# Building a Minibinder for a Bacterial Acylphosphatase, One Swap at a Time

Acylphosphatases are small enzymes that split the carboxyl-phosphate bond of acylphosphates. The target here is one from the bacterial family Beijerinckiaceae, and the sequence shown may be a single domain of it. The binder is a 92-residue minibinder.

Every structure and every verdict below is a computer model's opinion of the interface; nothing was measured at the bench.

Target sequence: MTGAKWIVRVRIGGRVQGVGFRAWTEKEANARGIEGWVRNRSNGEVEALFAGPRDAVEALCAACWRGPAHAWVESVEIVEADAATLGGRSVGSGFRQIATI

Starting binder: MTLEEAAEIIRRHVIRLGKPFVTDEGKVLVSGPVSVNGVRFMLFVRIYSDGEVDLNIIYVDPDEILNARERVSREEAERLLGEELARAIFSQ

In silico complex, binder last:
Amino acid sequence: MTGAKWIVRVRIGGRVQGVGFRAWTEKEANARGIEGWVRNRSNGEVEALFAGPRDAVEALCAACWRGPAHAWVESVEIVEADAATLGGRSVGSGFRQIATI
Amino acid sequence: MTLEEAAEIIRRHVIRLGKPFVTDEGKVLVSGPVSVNGVRFMLFVRIYSDGEVDLNIIYVDPDEILNARERVSREEAERLLGEELARAIFSQ
């Protein structure tokens, strides 16, 4: 992939913790060649950073509305889209689950 | 689903836009969710520096993610999205 990389931070709300959301996100991101991370937030949300080709990142953002089978997603919000702000934690190391905060 | 068919859905519903994001390739706007009979839609709009627009209307059904996506002129985007939404997108 030699095209421009799109990097976004996303907040996902609803019944999204305890339903396999992070594992599902990791699987989907890896299948699409997307780098980044996913984590639970103590406020009940799932937060993720997606870095990759624009089409793949857009498709994964949309897929988050479905999530894994037992999730009930109420919101998907793009909160940042800036390579400089987001690049220090994820670029070049695949996609991982990281610690809850 | 064609871009015209997807755009008709967008025109019939109230679309809430998030704040634009500026990227190296241009300005990006993402809609909030629209639900129609249990199917959800998102709109991604990328406005290139040459004035052309990449419209990507994405919907999620139970088994897959489908989209209608096309790079169009600004004038075509305005026709497809309708006057109010186009004004919100292009008046930034």

The target site combines two kinds of surface. Its helices supply charged residues (R32, R54, D55, E58, R66) beside small or greasy ones (A59, C61, A62, A63, W65). Its strands add W6, I78, V79 and E80, and a loop adds T2. A binder therefore has to satisfy charge and bury hydrophobic surface at once.

The starting binder has no binding arrangement the model trusts, so its contacts can't be read. Each step below tests one or more swaps on the template, meaning the best design so far.

## F21M + G32E

Both swaps fall in binder loops. F21M trades an aromatic side chain for a flexible, greasy one, and G32E adds a negative charge where there was no side chain. What the old residues touched is unknown.

Following F21M + G32E, this binder is predicted to bind the target more tightly, and both swaps join the template. The model now shows a readable interface. Binder M21 sits against target W6, I78, V79 and E80, while E32 has no lasting contact. Methionine's greasy side chain plausibly suits that patch, though the two swaps were not separated.

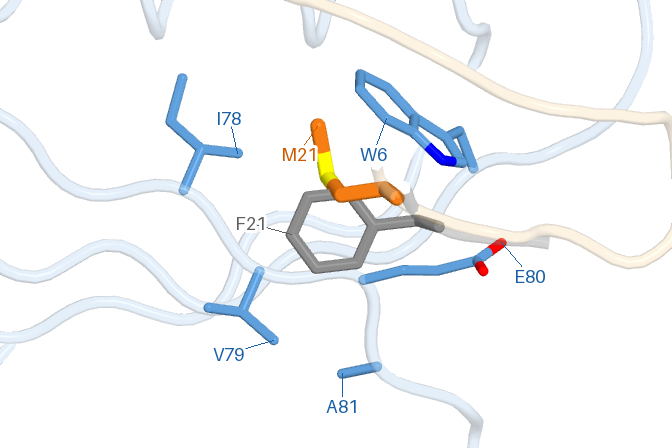
Binder F21M, with the old side chain in gray, the new one in orange and target residues W6, I78, V79, E80 and A81 in blue. Dashes in these pictures mark polar contacts in a single prediction; some don't hold up in repeat predictions, and the text doesn't count them.

## E25Y + P33W + F44Y

In the template, binder loop residue E25 makes slight contact with target A4 and R54. P33, also in a loop, rests on target W65, and F44, on a strand, lies against target E58. The swaps bring in two tyrosines and a tryptophan.

Per the model, E25Y + P33W + F44Y probably impairs recognition of the target, so the template stands. No trustworthy pose remains to show new contacts. All three side chains changed in size or polarity, and the blame can't be divided among them.

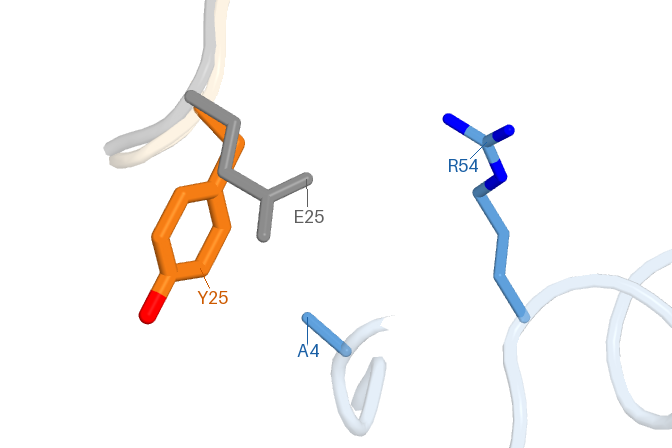
Binder E25Y laid onto the earlier design's pose, near target A4 and R54.

## P33R + D63E + I65S

Binder P33 still rests on target W65. On a strand, D63 lightly touches target R66, and I65 nestles against target A59 and A63. The swaps put a positive charge at 33, a longer acid at 63 and a small polar group at 65.

Against the target, the P33R + D63E + I65S variant is predicted to perform far worse than the template, which stays unchanged. The interface is no longer readable. Serine is likely a poor replacement for isoleucine beside two alanines, but the other swaps may matter as much.

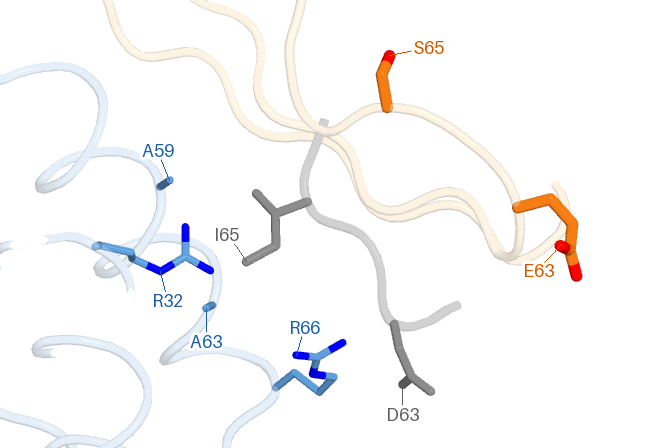
Binder I65S and D63E laid onto the earlier design's pose, near target R32, A59, A63 and R66.

## E25D + F44I + D54N

E25 and F44 keep the contacts already described. Binder D54, on a strand, forms a salt bridge with target R54. Here E25 becomes a shorter acid, F44 loses its ring, and D54 loses its charge.

Following E25D + F44I + D54N, the binder is predicted to bind the target far less tightly. The template is kept, and the variant has no reliable pose. Asparagine is neutral and can't form the salt bridge with target R54, which may be part of the cost.

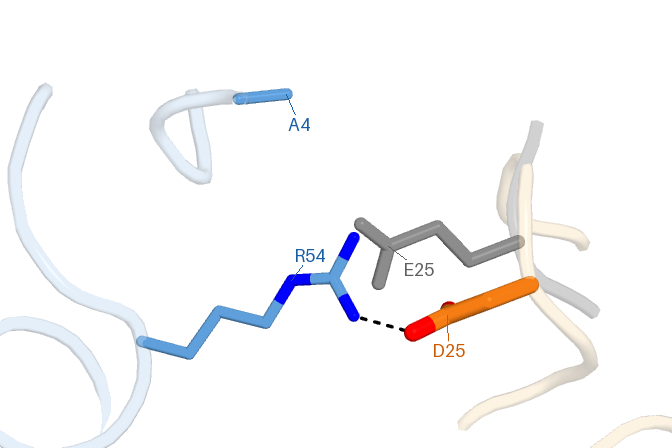
Binder E25D, near target A4 and R54.

## N56S

This single swap is on a binder strand. N56 hydrogen-bonds to target E58, and serine offers a shorter polar side chain in its place.

Per the model, N56S probably impairs recognition of the target, and N56 stays. The pose can't be trusted, so the fate of that hydrogen bond is unclear. Serine's shorter reach may make it a weaker partner for E58 in this template.

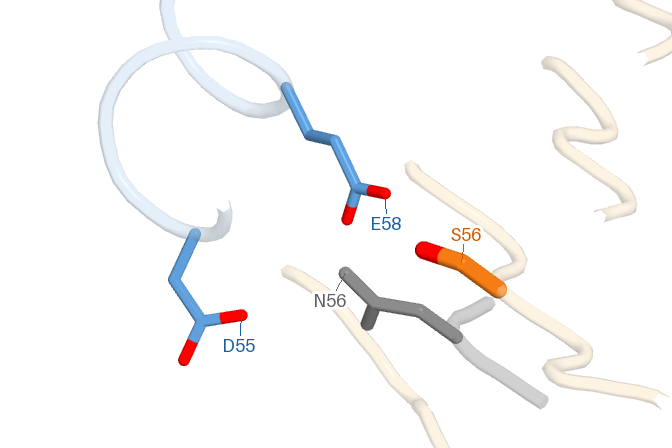
Binder N56S, near target D55 and E58.

## V28I

Binder V28, on a strand, lies against target W6. Isoleucine is just as greasy but one carbon larger.

Against the target, the V28I variant is predicted to perform worse than the template, so valine is retained. No dependable contacts remain to compare. With greasiness unchanged, the extra bulk beside W6 is the likeliest suspect.

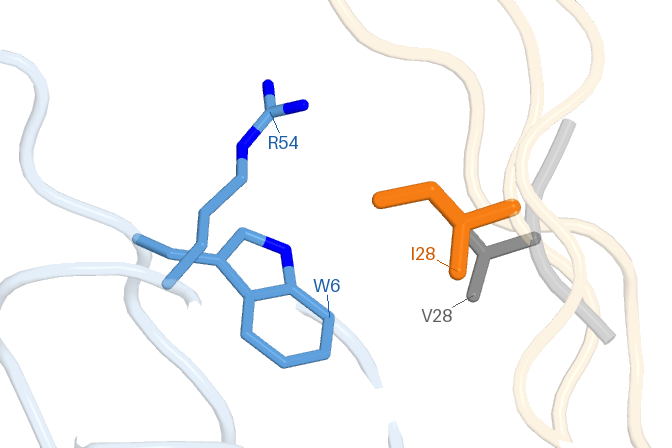
Binder V28I, near target W6 and R54.

## T23N + R46Y + N56S

Binder T23, in a loop, touches target E80. On a strand, R46 lies along target R54, putting two positive charges close together. N56 again hydrogen-bonds to target E58, and N56S returns in new company.

Following T23N + R46Y + N56S, the binder is predicted to bind the target more tightly, and all three swaps are carried forward. Y46 now lies against target R54 and E58 and hydrogen-bonds to E58. S56 also hydrogen-bonds to E58, while N23 has no steady contact. Elsewhere, binder R69 gains a salt bridge with E58, and I58 loses its contact with target A62. Relief of the clash between like charges at R54 is a plausible contributor, though the trio was tested only together.

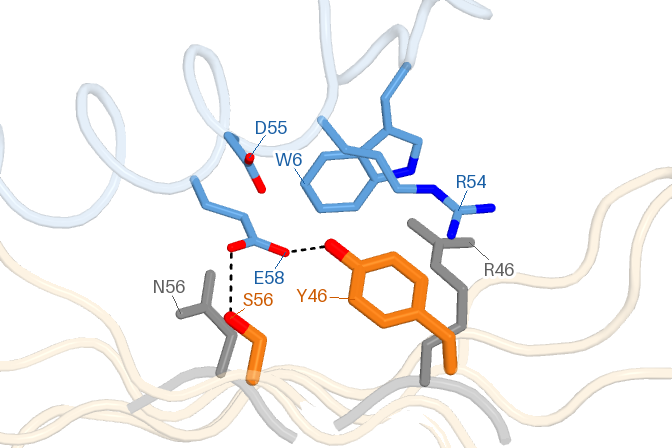
Binder R46Y and N56S, near target W6, R54, D55 and E58.

## R40W

Binder R40, on a strand, lies against target W65 but is also near target R66, another positive charge. Tryptophan removes the charge and adds a large aromatic surface.

Per the model, R40W probably impairs recognition of the target, so R40 stays. The contacts don't explain this. W40 still lies against W65, the like-charge pairing is gone, and binder I58 even regains target A62.

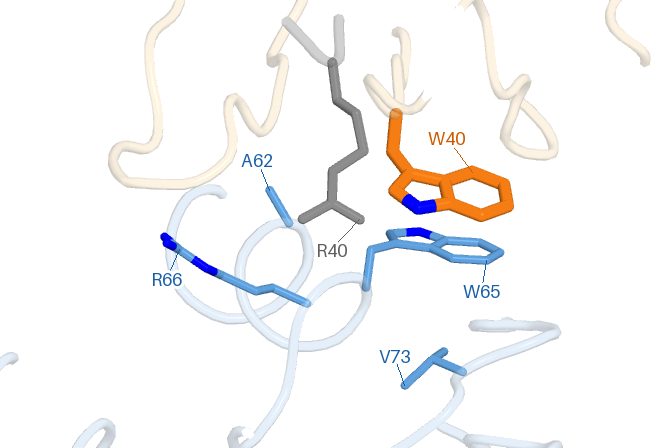
Binder R40W, near target A62, W65, R66 and V73.

## V22I + P33A

Both positions are in binder loops. V22 just reaches target E80, and P33 rests on target W65. One swap adds a carbon, and the other trims proline to alanine.

Against the target, the V22I + P33A variant is predicted to perform on par with the template, and neither swap is adopted. I22 still grazes E80 and A33 still meets W65, in keeping with the even result.

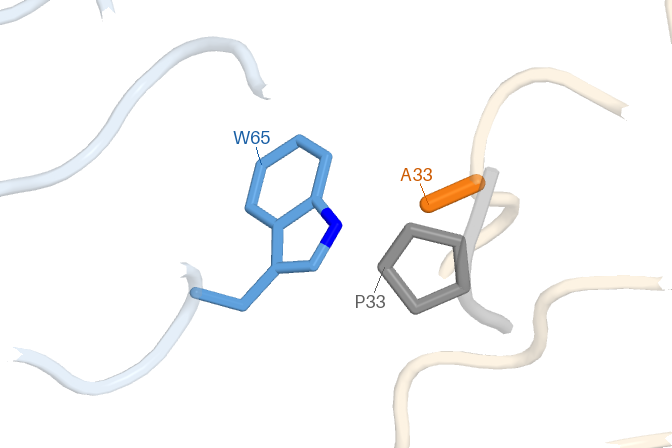
Binder P33A, near target W65.

## P33K + I65V

Binder P33 contacts target W65, and I65 sits against target A59 and A63. Lysine brings length and positive charge to 33, while valine trims one carbon at 65.

Following P33K + I65V, the binder is predicted to bind the target less tightly, and the template is unchanged. The pose is no longer dependable. Lysine is much the larger change, but this pairing alone can't assign the fault.

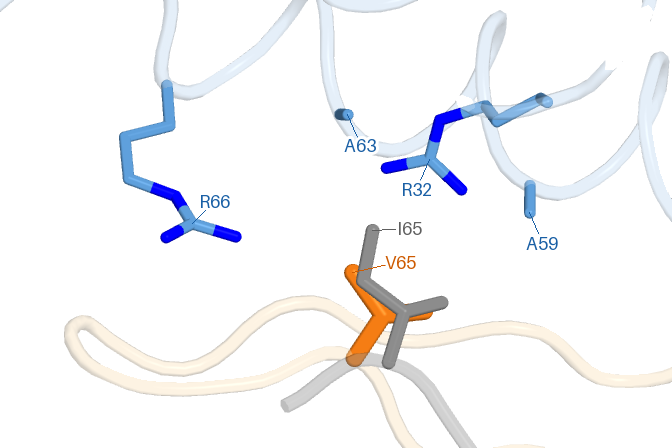
Binder I65V, near target R32, A59, A63 and R66.

## P33I

This step changes only position 33, where the binder's proline meets target W65. Isoleucine is also hydrophobic, but bulkier.

Per the model, P33I probably impairs recognition of the target, so proline remains. No reliable pose survives. Greasiness alone evidently doesn't satisfy this spot. Size may be the problem, since the smaller alanine was tolerated alongside V22I.

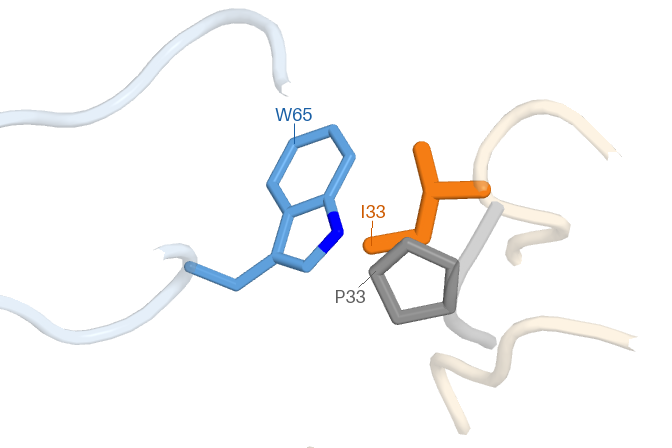
Binder P33I, near target W65.

## P62R

Binder P62 is in a loop, where its backbone hydrogen-bonds to target R66. Arginine introduces a long, positively charged side chain.

Against the target, the P62R variant is predicted to perform far better than the template, and R62 is carried forward. R62 itself has no steady contact. Elsewhere, binder D54 now lies against target R54, D63 forms a salt bridge with target R32, and E70 hydrogen-bonds to the backbone of target M1. In exchange, I65 loses A59 and A63, and R69 loses a salt bridge with D55. This mixed ledger doesn't really account for so large a gain.

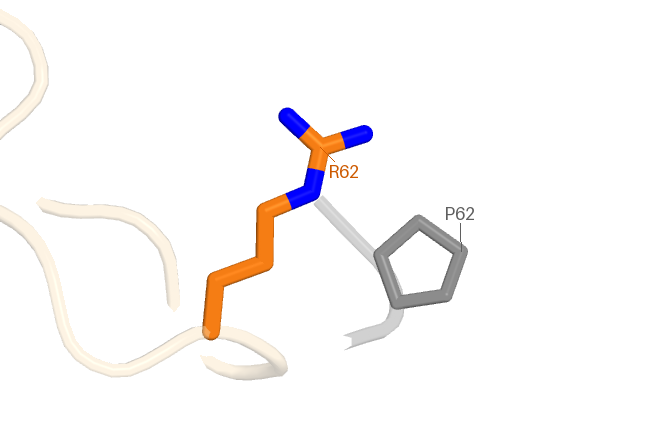
Binder P62R, with the old binder laid onto the new pose and no target residue close enough to draw.

## Y46R + E70Q

Both residues are on binder strands. Y46 touches target W6, R54 and E58, with a hydrogen bond to E58. E70 lies against target M1 and T2 and hydrogen-bonds to their backbones. The swaps return arginine to 46 and neutralize the acid at 70.

Following Y46R + E70Q, the binder is predicted to bind the target far less tightly, and both original residues stay. The interface can't be read. Arginine at 46 probably restores the unfavorable meeting with target R54, though E70Q may share the blame.

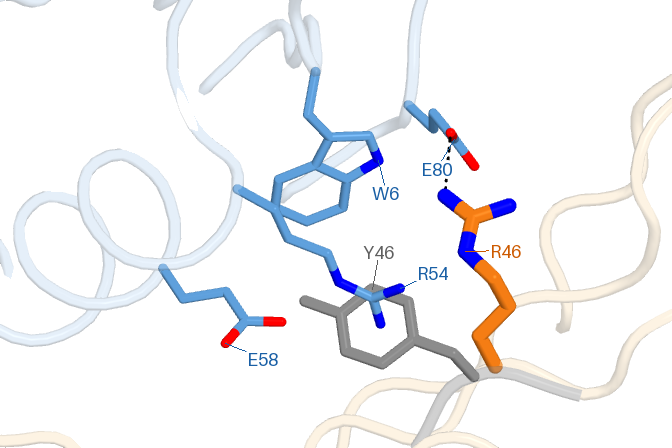
Binder Y46R, near target W6, R54, E58 and E80.

## V30T + F44W

Binder V30 and F44 are both on strands. V30 rests on target I78, and F44 lies against target W6 and E58. Threonine adds polarity at 30, and tryptophan adds bulk at 44.

Per the model, V30T + F44W probably impairs recognition of the target severely, and the template holds. No credible pose is left. A polar group facing I78 and a larger ring by W6 are both plausible faults, and the step can't separate them.

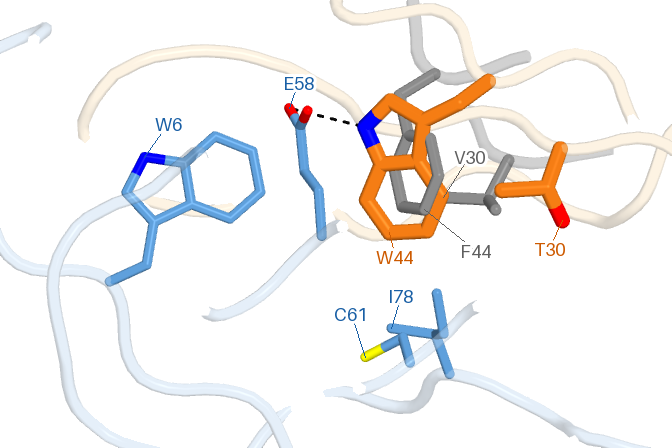
Binder F44W and V30T, near target W6, E58, C61 and I78.

## D63G

Binder D63, on a strand, forms salt bridges with target R32 and R66 but also sits near target E28, a like charge. Glycine removes the side chain entirely.

Against the target, the D63G variant is predicted to perform better than the template, so G63 is carried forward. The binder's backbone at 63 now hydrogen-bonds to R32. Some contacts elsewhere disappear: M21 with W6, V30 with I78, and E70 with the backbone of M1. Removing the repulsion from E28 may outweigh the lost salt bridges.

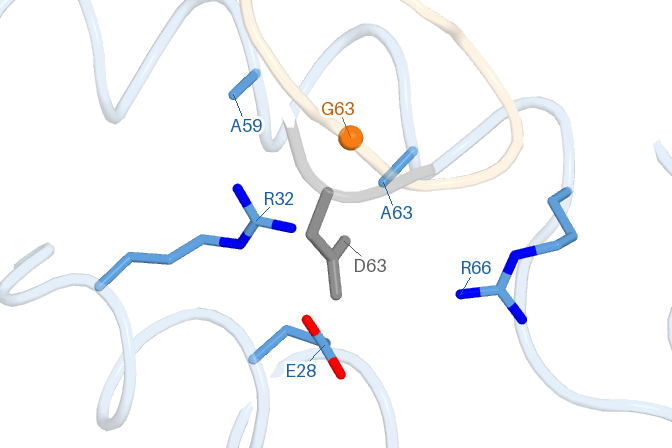
Binder D63G, near target E28, R32, A59, A63 and R66.

## V30A + D61N

Binder V30 now only skims target I78. D61, in a loop, hydrogen-bonds to target R66 through its backbone. Alanine shrinks the first side chain, and asparagine removes the second one's charge.

Following V30A + D61N, the binder is predicted to bind the target far less tightly, and the template is kept. The pose is unreliable. Losing a negative charge near R66 may hurt, but the modest contacts at these two positions don't explain so steep a drop.

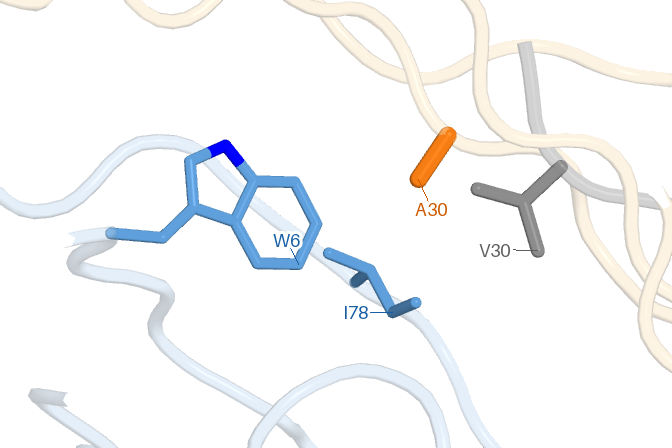
Binder V30A, near target W6 and I78.

## Y46L + D54M

Binder Y46 touches target W6, R54 and E58 and hydrogen-bonds to E58. D54 forms a salt bridge with target R54. Both replacements are greasy and uncharged.

Per the model, Y46L + D54M probably impairs recognition of the target badly, so neither swap is kept. This time the contacts are readable. L46 only grazes R54, and M54 touches R54 without a salt bridge. Binder N23 loses a hydrogen bond to target E80, while E25 gains one to W6 and V30 regains I78. The lost polar and charged partners are a likely cause.

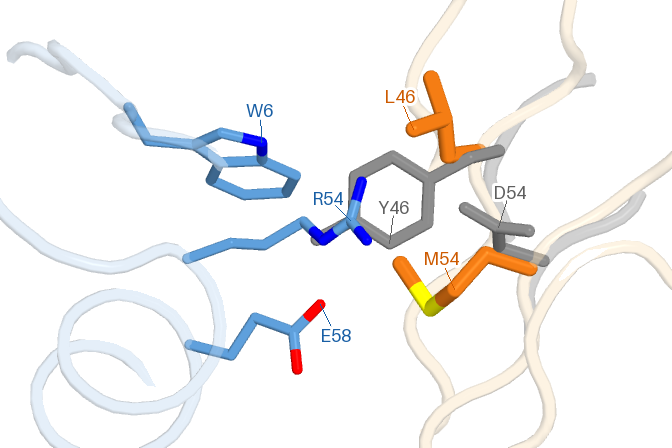
Binder Y46L and D54M, near target W6, R54 and E58.

## M21S + V60S + G63A

Binder M21 covers target I78, V79 and E80. V60, in a loop, rests on target A62, and the backbone of G63 hydrogen-bonds to target R32. Two greasy residues become serine, and glycine gains a methyl group.

Against the target, the M21S + V60S + G63A variant is predicted to perform far worse than the template, which is unchanged. No dependable pose remains. Small polar serines probably cover the hydrophobic patches poorly, though the part played by G63A is unknown.

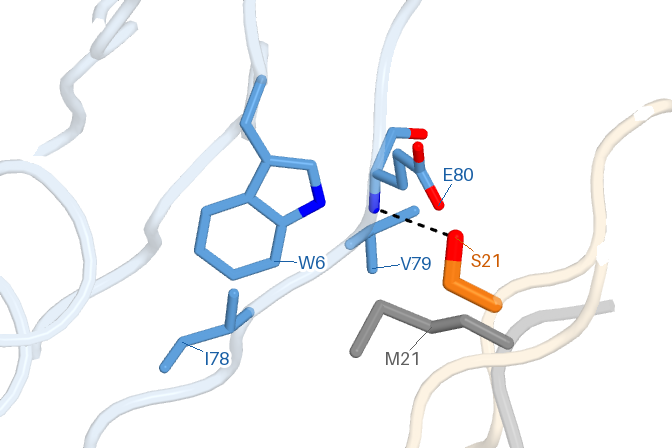
Binder M21S, near target W6, I78, V79 and E80.

## I65V

Binder I65, on a strand, now sits against target D55. Valine is one carbon smaller and equally greasy.

Following I65V, the binder is predicted to bind the target as tightly as the template, and isoleucine stays. V65 keeps the D55 contact, and binder D61 gains a salt bridge with target R66. So small a trim seems easy to absorb here.

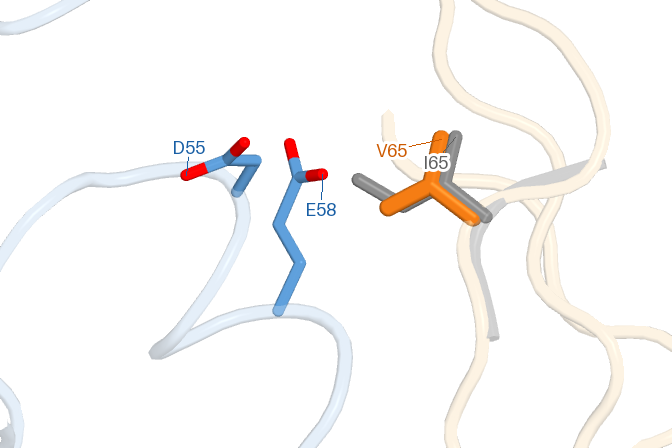
Binder I65V, near target D55 and E58.

## The best design

The best design carries F21M, T23N, G32E, R46Y, N56S, P62R and D63G. It is predicted to be far better than the starting binder, with an interface the model now trusts.

Final binder: MTLEEAAEIIRRHVIRLGKPMVNDEGKVLVSEPVSVNGVRFMLFVYIYSDGEVDLSIIYVDRGEILNARERVSREEAERLLGEELARAIFSQ

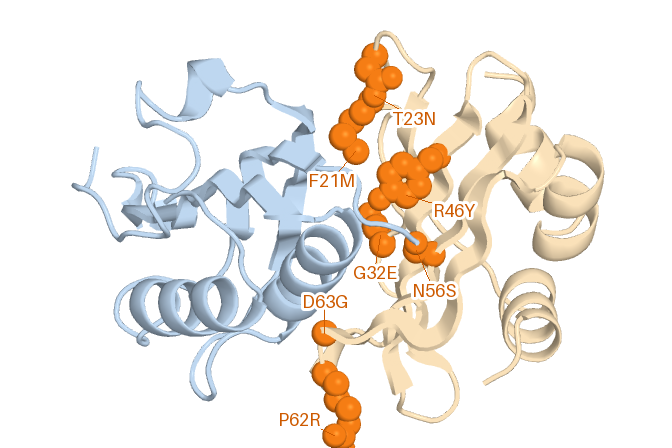
The whole final complex, with the target in pale blue, the binder in pale orange and the side chains that differ from the start as orange spheres.

## What this target wants from a binder

The predictions favor greasy side chains over the target's hydrophobic patches. Binder M21 covers I78 and V79, V28 and F44 meet W6, M42 reaches A62 and W65, and I58 and V60 sit by A62. Fit seems to matter as well as greasiness: V28I alone looked worse. Tyrosine, isoleucine and tryptophan at 44 all appeared in losing combinations, so phenylalanine is the safer choice, though no step isolated it.

Around target R54 and E58, they favor tyrosine at 46, which offers both a ring and a hydrogen bond, and an acid at 54 to pair with R54. Arginine or leucine at 46, and asparagine or methionine at 54, all came with large predicted losses, always beside other swaps. Serine at 56 depends on context: it looked worse alone but belongs to the best design, where it hydrogen-bonds to E58.

Position 33, facing W65, favors something compact. Proline and alanine held up, while isoleucine alone looked worse, as did combinations containing tryptophan, arginine or lysine. At 63, glycine beat aspartate, plausibly by easing repulsion from target E28. Arginine at 62 brought a large predicted gain without touching the target, a reminder that contacts don't tell the whole story.

The things to avoid, then, are positive charge facing R54, extra bulk against W65, and small polar groups over the greasy patches. These are leads for the next design, and only an experiment can show whether any of these binders truly binds.